Side-chain replacements in a minibinder against the bacterial cAMP-activated global transcriptional regulator CRP

Target sequence (CRP): MPYRAGMNRKYPDNTMLFSESEPGDELFIIQDGKVKITKIVDEEILLAVLKAGDIFGEMALLDNKPRSASAISYGDVTVLAINKSNFEGMVQAQPQLATRLIQLLSERTWTAYRQLENLMIRNPLGRIYDTLLIQIEKQKIAIEFKKPHNFEFGSKELINMVGLSPVEGESIIVKLLEDKHITLQEGKIISTDLSELEKTVQFFKKQTALERQREANKNK

Starting binder sequence: MSVDEFLAMMQLQFATFVRRNANDPKAIKKAKKKMKKEAKKFKKKDDDEDDDELFDEFDKFVDKV

All structures and binding effects described here were computed, and experiments might show otherwise.

(1) Compared with the starting binder, which served as the first template, the design carrying D4E/R19N/K43A showed a predicted loss of affinity. In the template's first helix, Asp4 lay against target Met7, while Arg19 touched target Leu104 and formed a salt bridge with Glu107, close to the like-charged Arg108. Binder Lys43, in the second helix, had no lasting contact. The variant could not be placed reliably, and the loss could not be assigned to one replacement.

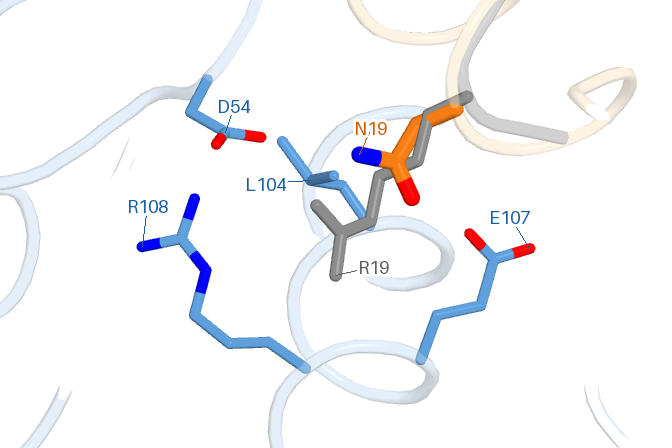
R19N near target Asp54, Leu104, Glu107 and Arg108, with the old side chain gray, the new one orange and target residues blue. In every panel, a dashed line is a polar contact in that particular model; a bond that most other predictions lack is treated as absent in the text.

(2) Incorporating D4E/R19N/N23G was predicted to boost affinity, and this design became the template. The longer Glu4 reached target Gly6 and hydrogen-bonded to the Met7 backbone. Asn19 gave up the salt bridge but escaped the nearby positive charge, kept Leu104 and hydrogen-bonded to the backbone of target Gly53. Loop residue Gly23 only grazed the target. Since design 1 shared D4E/R19N, the different outcomes lay with N23G, K43A or both.

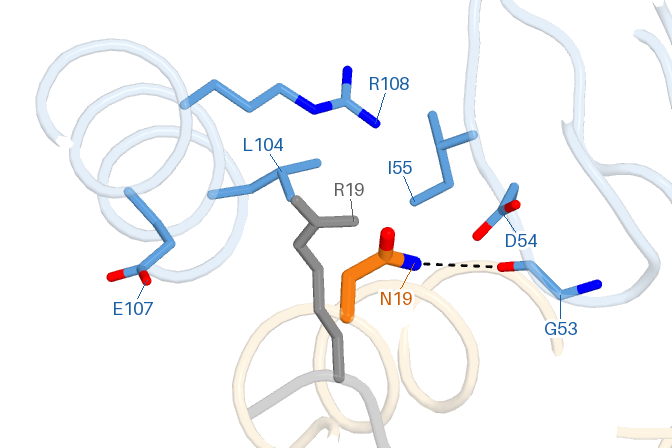
R19N beside target Gly53, Asp54, Ile55, Leu104, Glu107 and Arg108.

(3) For the binder carrying A15L, modelled association was strongly disfavored relative to the template. Ala15, in the first helix, had rested on target Ile55, and no dependable complex emerged with leucine. The helix probably lay too close to the target here to admit a bulky side chain.

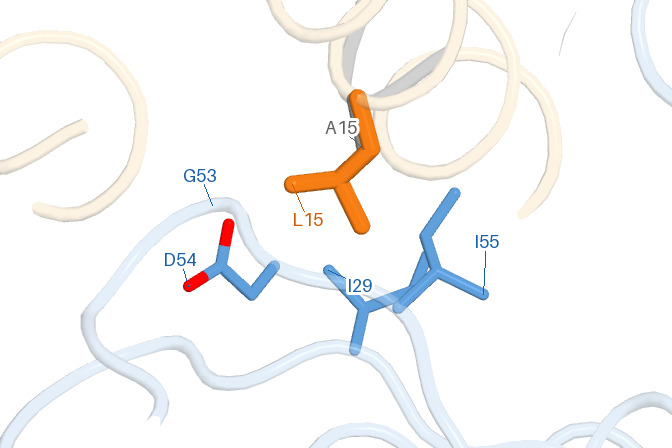
A15L, overlaid on the template's pose, with target Ile29, Gly53, Asp54 and Ile55.

(4) Against the template, the binder carrying E4D/R20E/V65H showed a large computed loss of affinity, and its position was uncertain. Previously, Glu4 had bonded to the target's Met7 backbone, Arg20 had lain against target Gln103, and the terminal Val65 against Gly53. The shorter aspartate may have missed that bond, and glutamate may have been repelled by target Glu107, but neither effect was isolated.

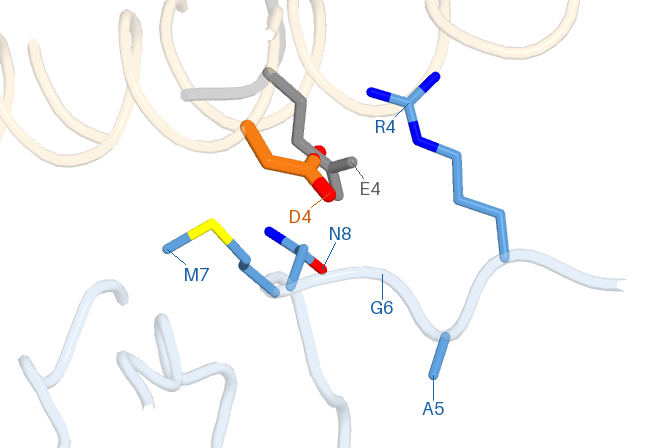
E4D beside target Arg4, Ala5, Gly6, Met7 and Asn8.

(5) Introducing M1L/E57M/F61H was expected to reduce affinity sharply, and gave no trustworthy binding geometry. Binder Met1 had been marginal, but in the third helix Glu57 had hydrogen-bonded to target Asn8, and Phe61 had covered target Ile29, Gln31 and Gly53. Methionine lacks the carboxylate for that bond and histidine is smaller and more polar than phenylalanine, so either could have contributed.

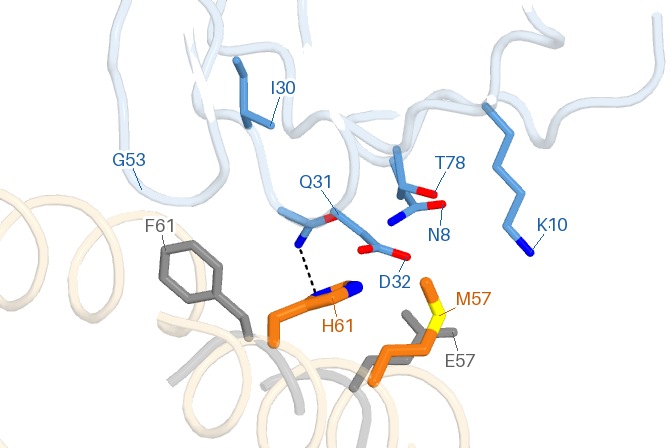
F61H and E57M with target Asn8, Lys10, Ile30, Gln31, Asp32, Gly53 and Thr78.

(6) With A15V, predicted association was less favorable than for the template. Valine kept alanine's contact with target Ile55 and added Ile29 and Gly53, but binder Glu57 lost its hydrogen bond to target Asn8. Together with the larger penalty for leucine, this suggested that extra bulk disturbed the fit even when it added contacts.

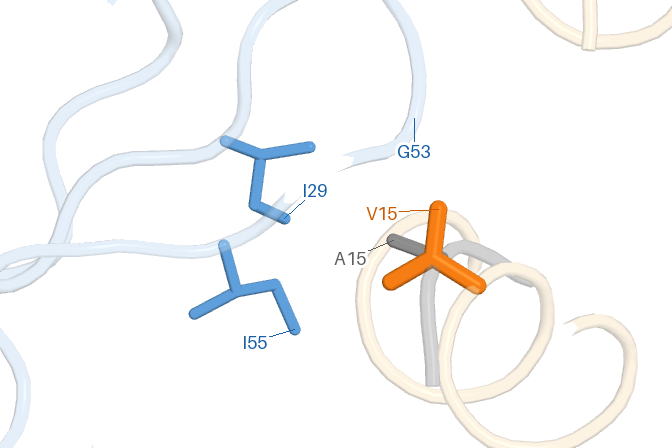
A15V against target Ile29, Gly53 and Ile55.

(7) Relative to the template, the binder carrying E4M/R20D/G23K showed a steep predicted fall in affinity, with no well-defined complex. Methionine could not reproduce glutamate's hydrogen bond to target Met7, aspartate reversed the charge beside target Gln103, and lysine replaced a flexible loop glycine that had brushed target Gln139. Their separate effects remained unknown.

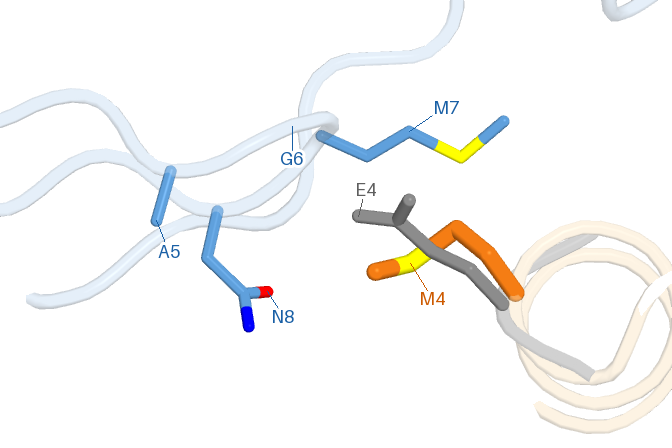
E4M, overlaid on the template's pose, with target Ala5, Gly6, Met7 and Asn8.

(8) Incorporating R20L was predicted to raise affinity, and the replacement was carried forward. Arg20, in the first helix, had lain against target Gln103 alone, whereas leucine also reached Leu104 and Glu107. A compact hydrophobic side chain apparently suited the nonpolar surface offered by Leu104 and the carbon chains of its neighbors.

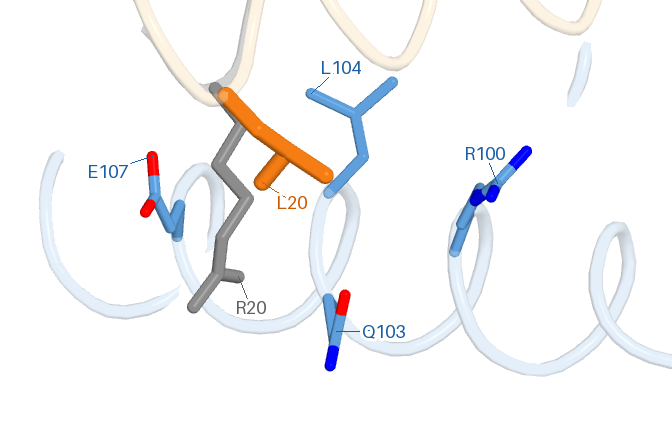
R20L with target Arg100, Gln103, Leu104 and Glu107.

(9) For the binder carrying Q13L, computed association was heavily disfavored relative to the template. Gln13, in the first helix, had only skimmed target Gln94, Leu97 and Arg100, and the leucine variant could not be positioned reliably. Such light contacts did not explain so large a loss.

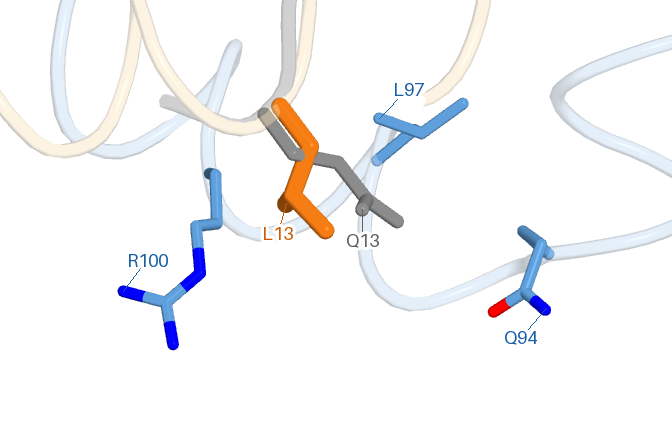
Q13L near target Gln94, Leu97 and Arg100.

(10) The binder carrying A22P showed a predicted gain in affinity over the template and took its place. Ala22, in the loop after the first helix, had made no stable contact. Proline only brushed target Lys138 and Gln139, while binder Leu20 lost touch with target Glu107. These contacts hardly accounted for the gain, which may have come from a stiffer loop.

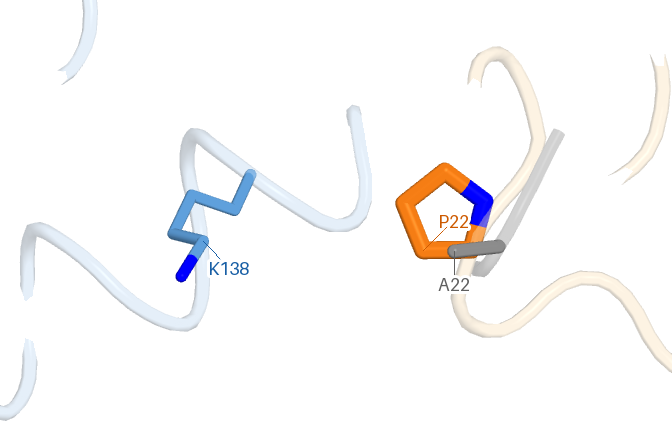
A22P near target Lys138.

(11) Introducing E4L/M9Q/Q11M was expected to lower affinity greatly, and left the binder's placement unresolved. Along the first helix, Glu4 had bonded to target Met7, Met9 had lain on Met90 and Gln94, and Gln11 had bonded to Gln31 while touching Leu80. The replacements removed hydrogen-bonding groups and put an amide against a hydrophobic methionine, but no single cause could be identified.

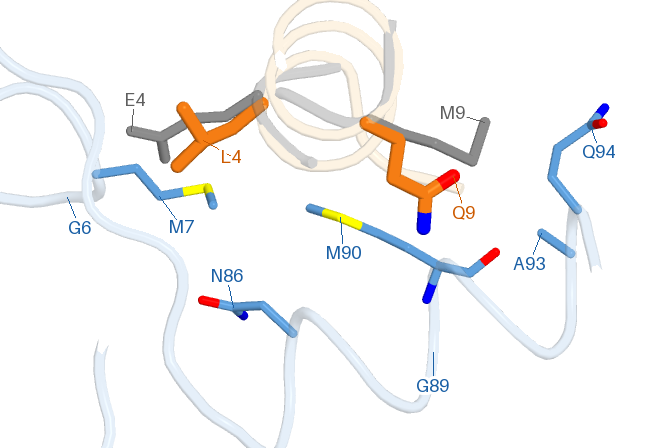
E4L and M9Q, overlaid on the template's pose, with target Gly6, Met7, Asn86, Gly89, Met90, Ala93 and Gln94.

(12) With E4I, modelled association was far less favorable than for the template. Isoleucine touched target Arg4 and Gly6, but lost both glutamate's packing on Met7 and its hydrogen bond to that residue's backbone. Made alone, this replacement suggested that the target's N-terminal loop needed a hydrogen-bond acceptor more than hydrophobic bulk.

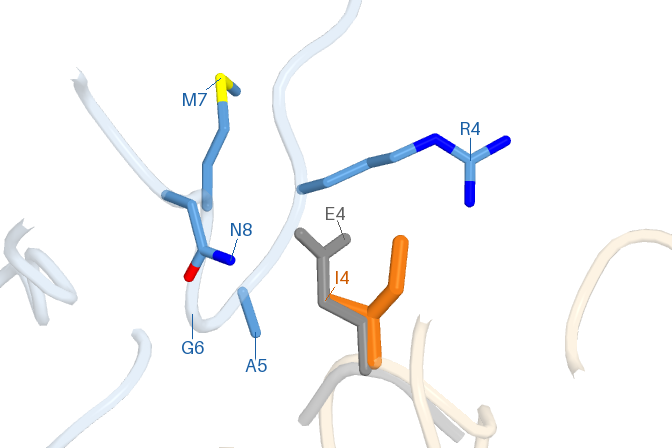
E4I beside target Arg4, Ala5, Gly6, Met7 and Asn8.

(13) Compared with the template, the binder carrying L12M showed a computed loss of affinity. Leu12, midway along the first helix, sat in a hydrophobic pocket of target Ile29, Ile82, Phe87 and Leu97. Methionine retained these contacts and extended to Leu27 and Leu101. Its greater flexibility or a poorer match in shape may have outweighed the added reach.

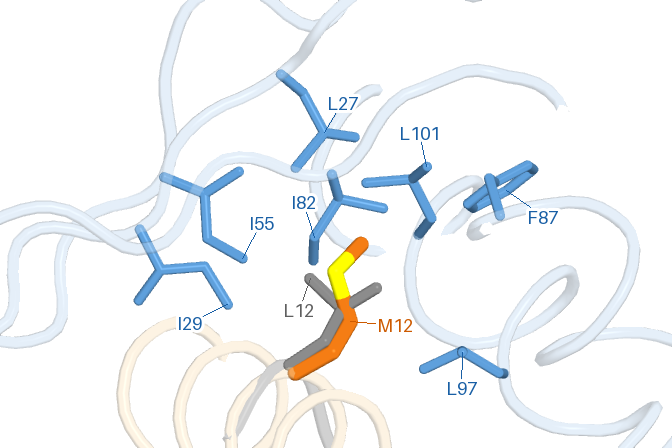
L12M among target Leu27, Ile29, Ile55, Ile82, Phe87, Leu97 and Leu101.

(14) Incorporating M9R/T16V/L54G was predicted to cut affinity severely, and yielded no credible complex. Binder Met9 had covered target Met90 and Gln94, Thr16 had lightly touched Ile55, Arg100, Leu101 and Leu104, and Leu54 had grazed Asn8. A charge against Met90, the loss of threonine's hydroxyl and a destabilizing glycine in the third helix were all possible causes.

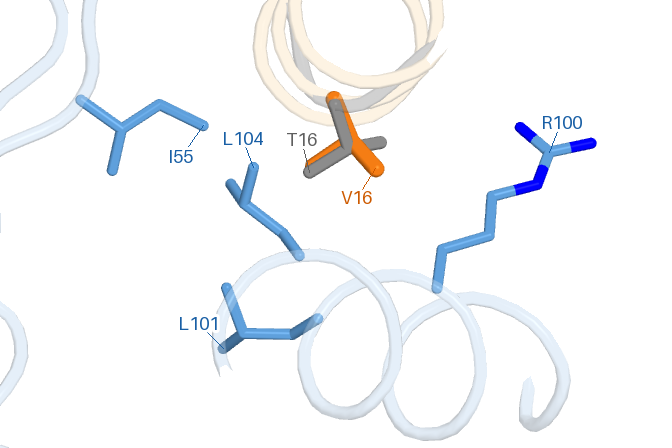
T16V, overlaid on the template's pose, with target Ile55, Arg100, Leu101 and Leu104.

(15) For the binder carrying Q11A/Q13L/M35Y, predicted association was favored over the template, and these replacements were kept. Ala11 surrendered glutamine's hydrogen bond to target Gln31 and only grazed Ile29 and Leu80. Leu13 settled against target Gln94 and Leu97, with a backbone hydrogen bond to Arg100. In the second helix, Tyr35 also bonded to Arg100, where methionine had made no lasting contact, and binder Met9 gained target Ala93. Because Q13L alone had been strongly unfavorable, its effect apparently depended on one or both accompanying replacements.

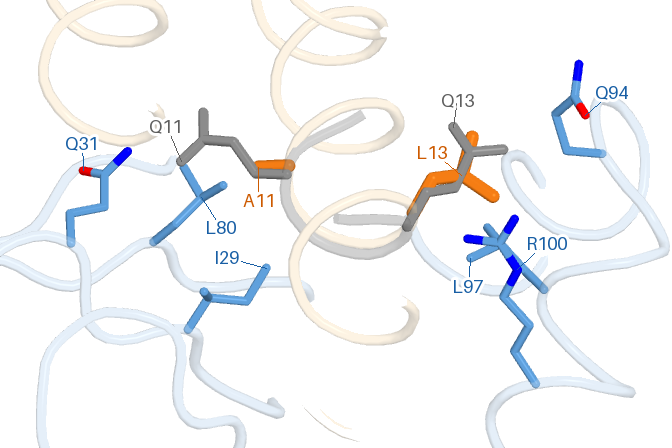
Q13L and Q11A with target Ile29, Gln31, Leu80, Gln94, Leu97 and Arg100.

Design 15 was the best overall. It carried D4E/Q11A/Q13L/R19N/R20L/A22P/N23G/M35Y and was predicted to bind far better than the starting binder, through a confidently modelled interface.

Final binder sequence: MSVEEFLAMMALLFATFVNLNPGDPKAIKKAKKKYKKEAKKFKKKDDDEDDDELFDEFDKFVDKV

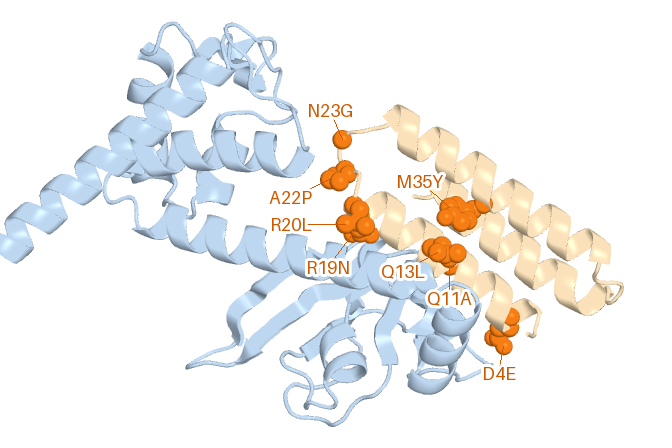
The final complex, with the target pale blue, the binder pale orange and side chains that differ from the start as orange spheres.

The predictions favored a binder whose first helix laid hydrophobic side chains along CRP: leucine at position 12 in the pocket around target Phe87, a small alanine at 15 over Ile55, and leucine at 20 against Leu104. Binder Met9 covered target Met90, while in the third helix Phe61 covered Ile29 and Lys64 formed a salt bridge with Asp32, although none of these was varied alone. Around this core, the favored designs placed binder Glu4 and Asn19 against the target backbone at Met7 and Gly53, offered the hydroxyls of Thr16 and Tyr35 to target Arg100, and had proline at loop position 22. Leucine at 13 was favored only in company with Ala11 and Tyr35. The predictions argued against added bulk at 15, methionine at 12 and a hydrophobic residue at 4, and, less certainly because they came with other replacements, against acidic residues at 20 and polar or charged ones at 9.